The target is an ABM domain-containing protein.

Target sequence: MIMRIFQVVTRPGKEEEFAEFFHTIAIPLLRRTEGIVEVLPGAARPESPREFSVVMVWRDLASLKAFADEDYTRPHVDPAEEDLVESRLIRHYELVEGGIIRR

Starting binder sequence: SNIKKSKKEQREIRKIIKALNKRIVAVEDTPEPQDEEKRRRKEAEMKTIMKKMAKLIRLLYGF

Here is the predicted structure of the unmutated complex.
């Protein structure tokens, strides 16, 4: 299974608008997407109010490519001047199972 | 490849994403059709809407 990590730093003053999109659109879409196994969304904390992340677990590379395109590792857009996002990060890993601790 | 989008274009794309999300909710609120052909059509419509929305979200935010 493939772990895909997405991270965003919003532009100053765009945190609330991005949070609304994040909670009401992005997370529900990811949960509905064919091939998704797990979605661990991270909303901003007070110490890092412009930072959002999503850890995704994809069943296989084919399902990830169906969502993200054949060129799934490359960013597709430069931020425009009024974009909500100042910077972003995408990383991929092989999922190593057995790391979840239930207490 | 990188794509530069103007402020106006980004706002229009965000409006389209919101409209597609409302459409997904509307399709999901319809009762599950008993007829197999109608069920296939509903599934195909949902898949098309989700694919378009995901593409636009990746265009703006890189998801």
């Amino acid at each position: 299974m493939i772990m895909r990590i997405f991270q965003v730093v919003t532009r100053p003053g765009k945190e609330e608008e991005f949070a609304e999109f994040f909670h009401t659109i992005a997370i529900p879409l990811l949960r509905r997407t064919e091939g998704i196994v797990e979605v661990l969304p991270g909303a901003a904390r007070p110490e890092s109010p412009r930072e959002f992340s999503v850890v995704m677990v994809w069943r296989d590379l084919a399902s990830l490519k169906a969502f993200a395109d054949e060129d799934y590792t490359r960013p597709h857009v430069d931020p425009a001047e009024e974009d909500l996002v100042e910077s972003r990060l995408i990383r991929h890993y092989e999922l190593v199972e057995g790391g979840i601790i239930r207490r | 490849s990188n794509i530069k989008k103007s402020k106006k274009e980004q706002r229009e794309i965000r409006k389209i994403i919101k409209a597609l999300n409302k459409r997904i909710v509307a399709v999901e609120d319809t009762p599950e059709p008993q007829d197999e052909e109608k069920r296939r059509r509903k599934e195909a419509e949902m898949k098309t809407i989700m694919k378009k929305m995901a593409k636009l979200i990746r265009l703006l935010y890189g998801f």

All structures and outcomes here are computed predictions, and none has been confirmed by experiment.

Lys7Phe, in the binder's first helix, is predicted to be tolerated. The lysine only grazes target Glu81 and Glu82, whereas the phenylalanine rests against Asp83 in the same acidic loop. A positive charge at position 7 therefore seems dispensable, but the ring brings no advantage, and the starting design is retained.

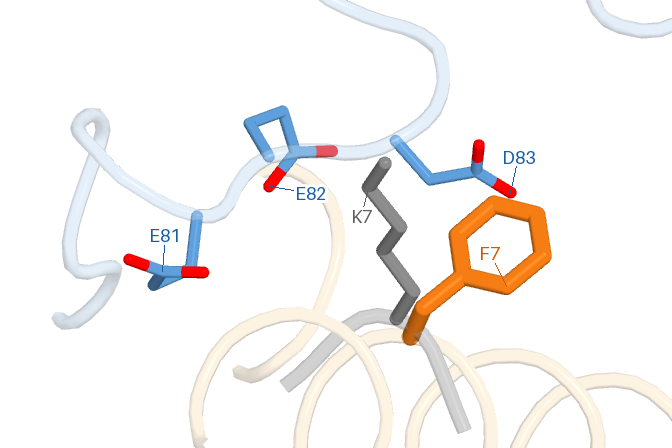
Lys7Phe beside target Glu81, Glu82 and Asp83, with the old side chain in gray, the new one in orange and target residues in blue. Here and below, any dashes link polar atoms that lie close in one sampled model; the discussion ignores those that don't recur across predictions.

Ile3Gln, in the binder's N-terminal loop, ranks about the same as the starting design and is not kept. A marginal contact with target His76 gives way to no persistent contact, while binder Phe63, at the other end of the chain, picks up target Val54. The isoleucine probably contributes little to the interface.

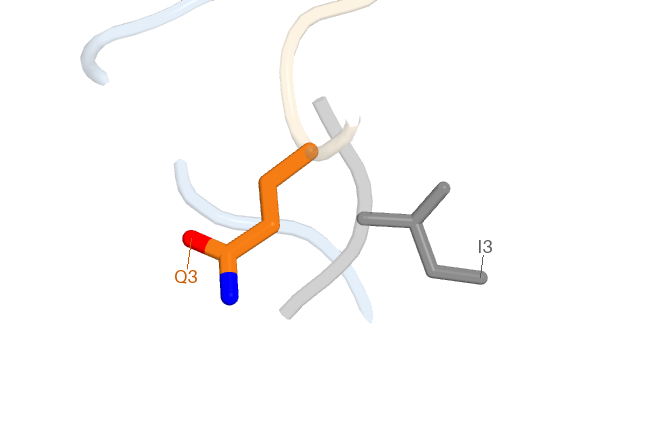
Ile3Gln, with the old binder superimposed on the new pose and no target residue near enough to be drawn.

With Leu59Lys, in the binder's second helix, predicted affinity is essentially unchanged. The leucine brushes target Val77, and the lysine lies just as loosely against His76 and Val77. This peripheral placement may be why a charged side chain can replace a hydrophobic one without penalty. Leucine stays.

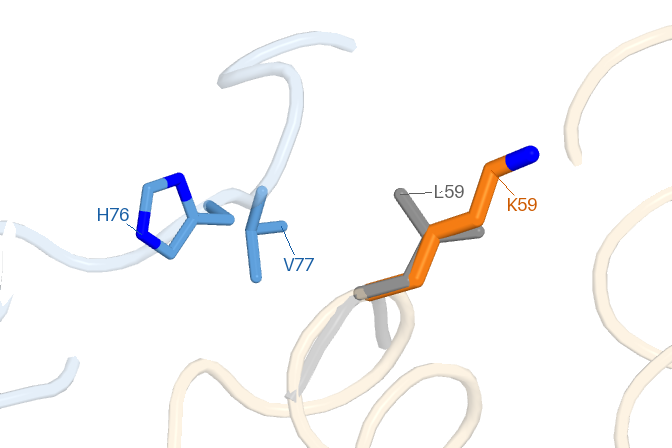
Leu59Lys, shown with target His76 and Val77.

Leu60Tyr, one residue further along, is predicted to be damaging and is discarded. Where the leucine skims target Val77, the tyrosine forms a hydrogen bond to target Asp83. Binder Ile57 gains contact with target Leu29, but binder Tyr61 loses its packing against target Val85. The larger ring may disturb its neighbor's hydrophobic fit by more than the new polar contact repays.

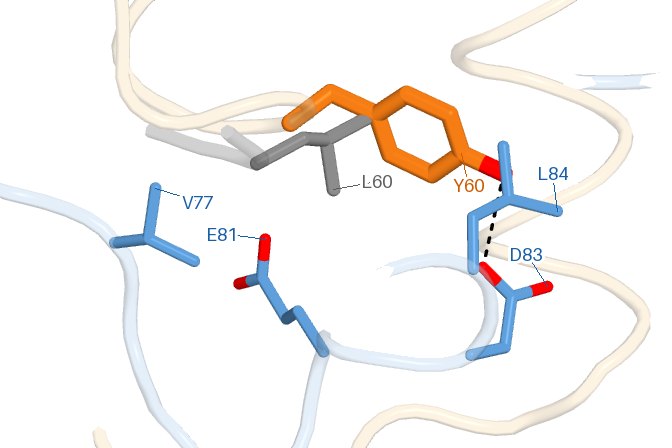
Leu60Tyr among target Val77, Glu81, Asp83 and Leu84.

Val25Asn, in the first helix, ranks better than the starting design. The valine has no lasting contact with the target, whereas the asparagine just reaches target Arg32. A polar amide is plausibly a better neighbor for that charged side chain, although so faint a contact explains the gain only in part. This variant becomes the best design so far.

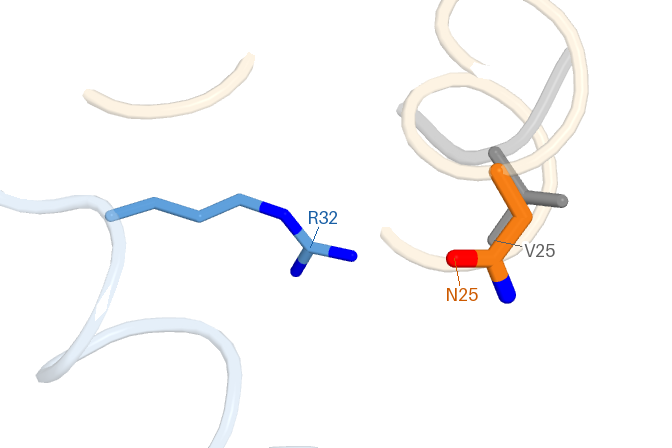
Val25Asn and target Arg32.

Predicted affinity is lower with Gln10Asn, also in the first helix, and the mutation is dropped. The glutamine hydrogen-bonds to the backbone of target Glu81 and Asp83 and lies against Asp83. Asparagine, shorter by a methylene group, keeps no stable contact, and the salt bridge from binder Arg11 to target Asp83 also disappears. The amide appears to need its full reach to engage this loop well.

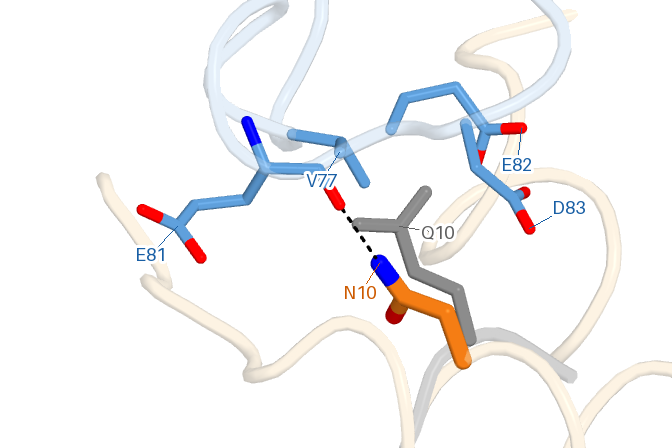
Gln10Asn near target Val77, Glu81, Glu82 and Asp83.

Leu59Tyr, in the second helix, ranks level with the best design so far and is not adopted. Like the leucine, the tyrosine makes only glancing contact with target His76 and Val77. Binder Arg11 loses its salt bridge to target Asp83, and binder Met53 its contact with target Ile25, at no evident net cost. Acceptance of both lysine and tyrosine suggests that position 59 is permissive.

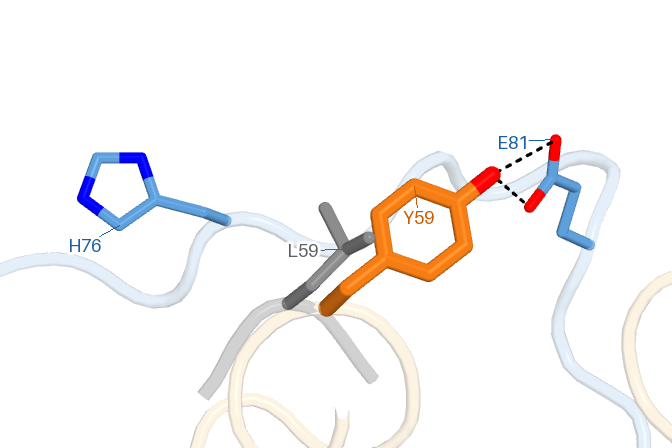
Leu59Tyr, shown with target His76 and Glu81.

Lys7Asp, in the first helix, is predicted to be damaging. In the best design so far, the lysine rests on target Asp83, although it also sits near the like charge of target Arg11. The aspartate puts a negative charge beside Asp83, and the binder's own Arg11 loses its salt bridge to that residue. Since phenylalanine is tolerated here, repulsion is a likelier cause than removal of the positive charge. Lysine is retained.

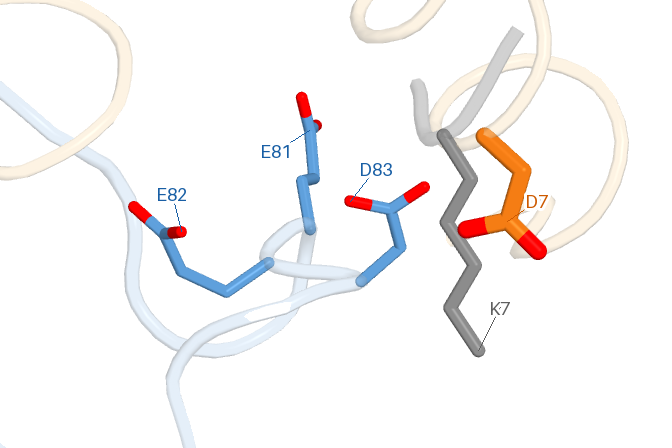
Lys7Asp beside target Glu81, Glu82 and Asp83.

Met53Tyr, in the second helix, ranks far worse and is rejected. The methionine lies against target Ile25 and Leu29, on the hydrophobic face of a helix. The variant yields no reliable model of the complex, so its contacts cannot be interpreted. One possibility is that a rigid, bulky ring cannot fit the space occupied by the flexible methionine.

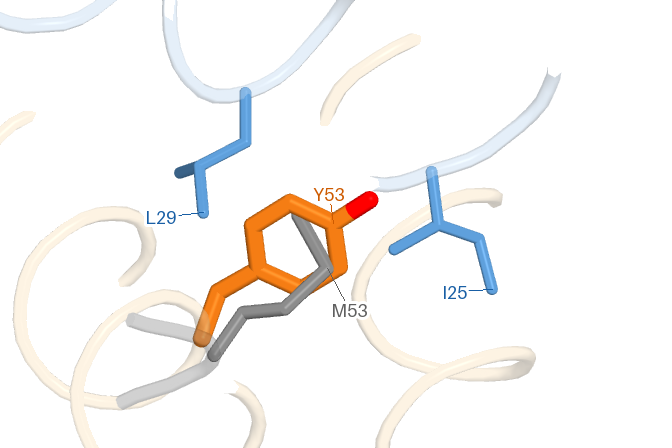
Met53Tyr with target Ile25 and Leu29.

Gln10Lys lowers predicted affinity and is set aside. From the first helix, the lysine still hydrogen-bonds to the backbone of target Glu81 but no longer engages Asp83. Binder Lys7 and Arg11 also release target Asp83, and binder Arg14 leaves target Leu84. New contacts from binder Asn21 to the target Thr24 backbone and from binder Met50 to target Thr33 apparently do not compensate. Even beside an acidic loop, a positive charge seems no substitute for the glutamine's fit.

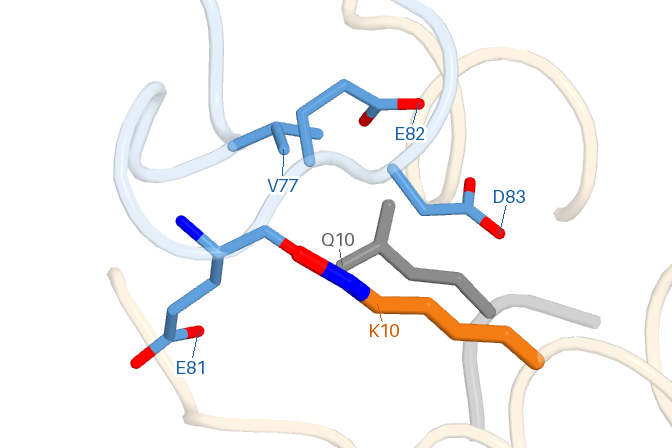
Gln10Lys near target Val77, Glu81, Glu82 and Asp83.

Phe63Met, at the binder's C terminus, is predicted to be advantageous. Either residue hydrogen-bonds through its backbone to target Arg4 and sits against target Phe6 and Ala26, but the methionine contacts Leu30 in place of Val54. A flexible hydrophobic side chain may settle between the target's strands and helix more easily than a ring does. The mutation is carried forward with Val25Asn.

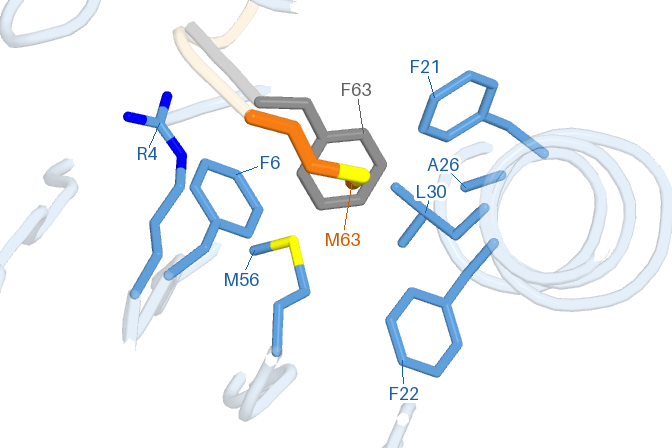
Phe63Met among target Arg4, Phe6, Phe21, Phe22, Ala26, Leu30 and Met56.

Gln10Val ranks worse than this updated design and is not kept. Valine cannot make the glutamine's side-chain hydrogen bonds to the backbone of target Glu81 and Asp83, and it merely brushes Ala80. Nearby contacts shift: binder Lys5 takes over target Asp78 from binder Lys4, forming a salt bridge, while binder Lys7 leaves target Asp83. The backbone bond from binder Leu60 to target Arg88 is lost too. A short, nonpolar side chain seems poorly suited to holding this loop.

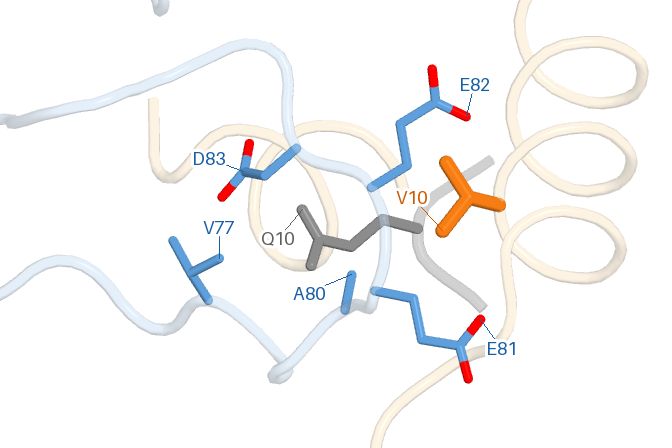
Gln10Val with target Val77, Ala80, Glu81, Glu82 and Asp83.

For Arg11Asn, in the binder's first helix, predicted affinity is lower. The arginine's salt bridge to target Asp83 is reduced to a faint contact by the shorter, neutral asparagine. Binder Lys7 also loses target Glu81 and Asp83, although binder Lys4 moves from target Asp78 to Glu81 and binder Tyr61 gains target Glu82. The arginine, which stays, probably helps to position the acidic loop.

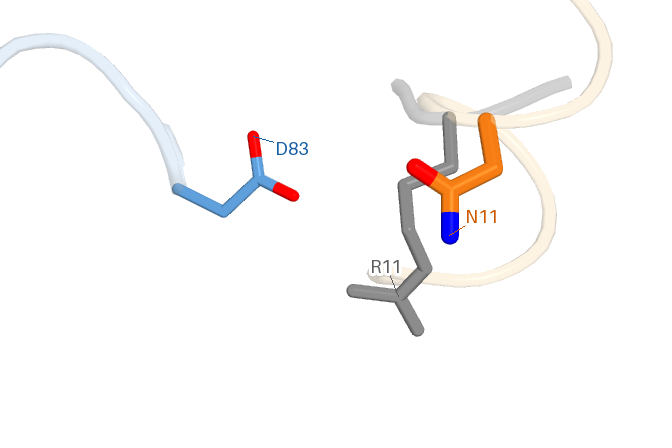
Binder mutation Arg11Asn and target Asp83.

Lys7Glu is predicted to be severely damaging. The lysine now lies along target Glu81, Glu82 and Asp83, whereas the glutamate holds no consistent contact. The links from binder Lys4, Arg11 and Leu60 to target Asp78, Asp83 and Arg88, respectively, are lost, though binder Ile24 gains target Arg32. As with aspartate at this position, repulsion from the acidic loop is the likely cause, and the mutation is discarded.

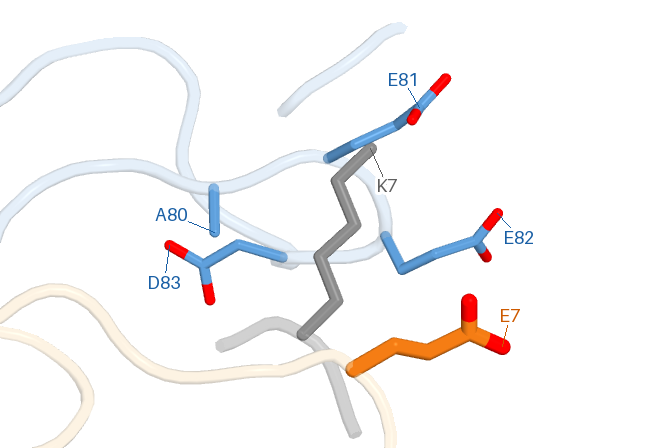
Lys7Glu beside target Ala80, Glu81, Glu82 and Asp83.

Asn21Ser, in the first helix, ranks worse. The asparagine packs against target Ile25, while the smaller serine only skims Thr24 and Ile25. Elsewhere, binder Lys4 replaces Lys7 at target Glu81, binder Ile24 meets target Arg32, and binder Leu60 loses its backbone bond to target Arg88. Although polar, the asparagine may matter mainly for the space it fills, and it is retained.

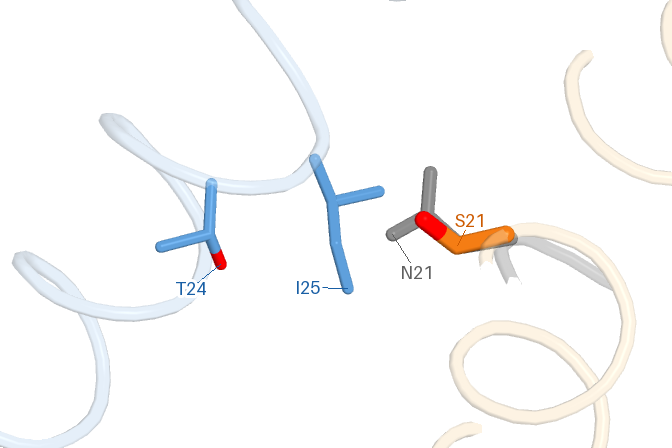
Asn21Ser with target Thr24 and Ile25.

Predicted affinity is higher with Ile24Leu, a turn further along the same helix. The isoleucine scarcely reaches target Arg32, but the leucine packs against it, and binder Asn25 now forms a hydrogen bond to the same arginine. Because leucine and isoleucine are isomers, the gain probably comes from shape, with the branch further from the backbone helping to seat the arginine's long side chain. The mutation joins Val25Asn/Phe63Met in the best design so far.

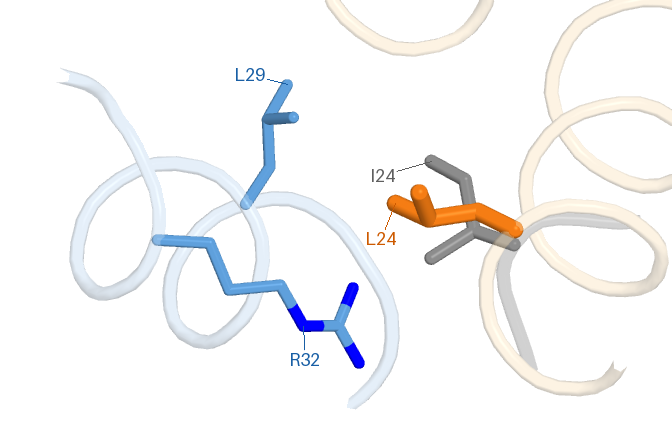
Ile24Leu with target Leu29 and Arg32.

Gln10Asn, introduced into this newer background, is again predicted to be damaging. This time the asparagine keeps the hydrogen bond to the target Glu81 backbone, but the packing against Asp83 is lost. Binder Lys4 also leaves target Asp78 and Ala80, and binder Lys5 loses its backbone pairing with Ala80. Every replacement tried at position 10 gives up Asp83, which suggests that this contact is central to the glutamine's role. Glutamine stays.

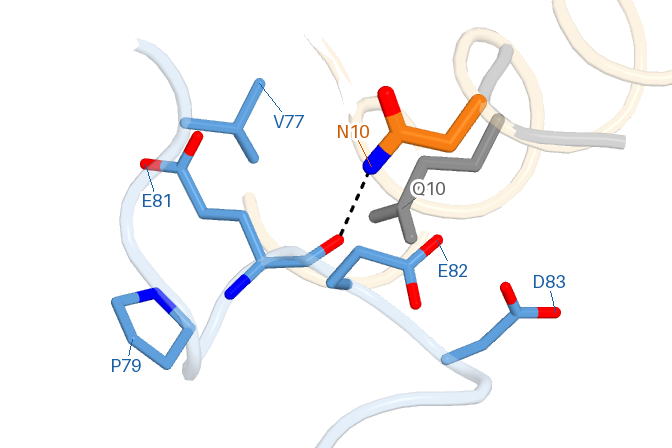
Gln10Asn near target Val77, Pro79, Glu81, Glu82 and Asp83.

Lys4Val, in the N-terminal loop, is predicted to be tolerated. The lysine's packing against target Asp78 and Ala80 is replaced by main-chain hydrogen bonds with His76 and Asp78. Binder Leu59 and Gly62 gain backbone bonds to target His76 and Arg4, respectively, while binder Lys5 and Asn25 lose their bonds to target Ala80 and Arg32. The gains and losses appear to cancel, and the mutation is not adopted.

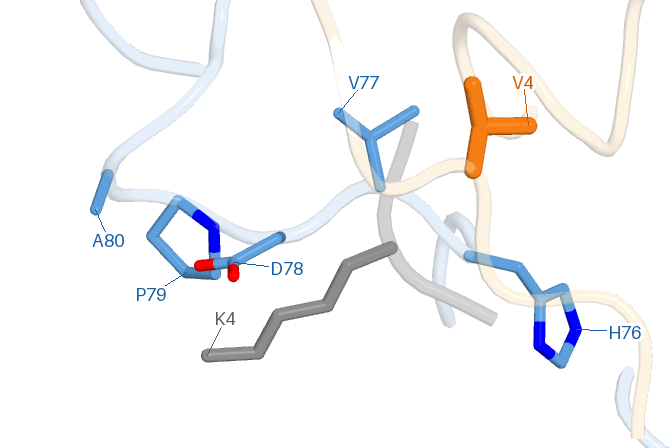
Lys4Val alongside target His76, Val77, Asp78, Pro79 and Ala80.

The best design overall is Ile24Leu/Val25Asn/Phe63Met. It ranks far better than the starting design, and its interface is modelled with confidence.

Final binder sequence: SNIKKSKKEQREIRKIIKALNKRLNAVEDTPEPQDEEKRRRKEAEMKTIMKKMAKLIRLLYGM

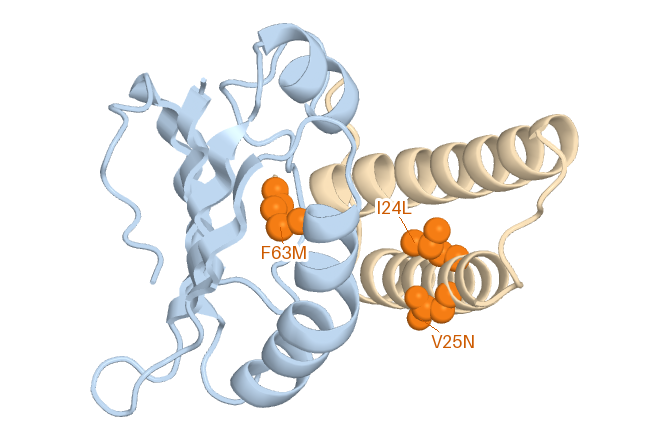
The final complex, with the target in pale blue, the binder in pale orange and the Ile24Leu/Val25Asn/Phe63Met side chains as orange spheres.

The predictions favor a binder that covers the target's hydrophobic surface with closely fitting side chains. Binder Ile17 and Asn21 meet target Ile25, Met50 and Met53 meet target Leu29, Ala54 meets target Phe67, and Ile57 meets target Phe21. Binder Tyr61 lies against target Phe18, Phe21, Leu84 and Val85. Of these binder positions, only 21 and 53 are varied, so the roles of the others rest on modelled contacts alone. At position 63, methionine is preferred to phenylalanine against target Phe6, Ala26 and Leu30.

Around this core, the predictions favor glutamine at binder position 10 and arginine at 11 to hold the acidic loop at target Asp83, with a non-acidic residue at 7. Target Arg32 is best served by leucine at binder position 24 and asparagine at 25, alongside the salt bridge from binder Glu28. Binder positions 3, 4 and 59 accept the substitutions tried. The predictions disfavor a negative charge at 7, replacement of Gln10, shorter side chains at 11 and 21, and a bulky tyrosine at 60 or, especially, at 53.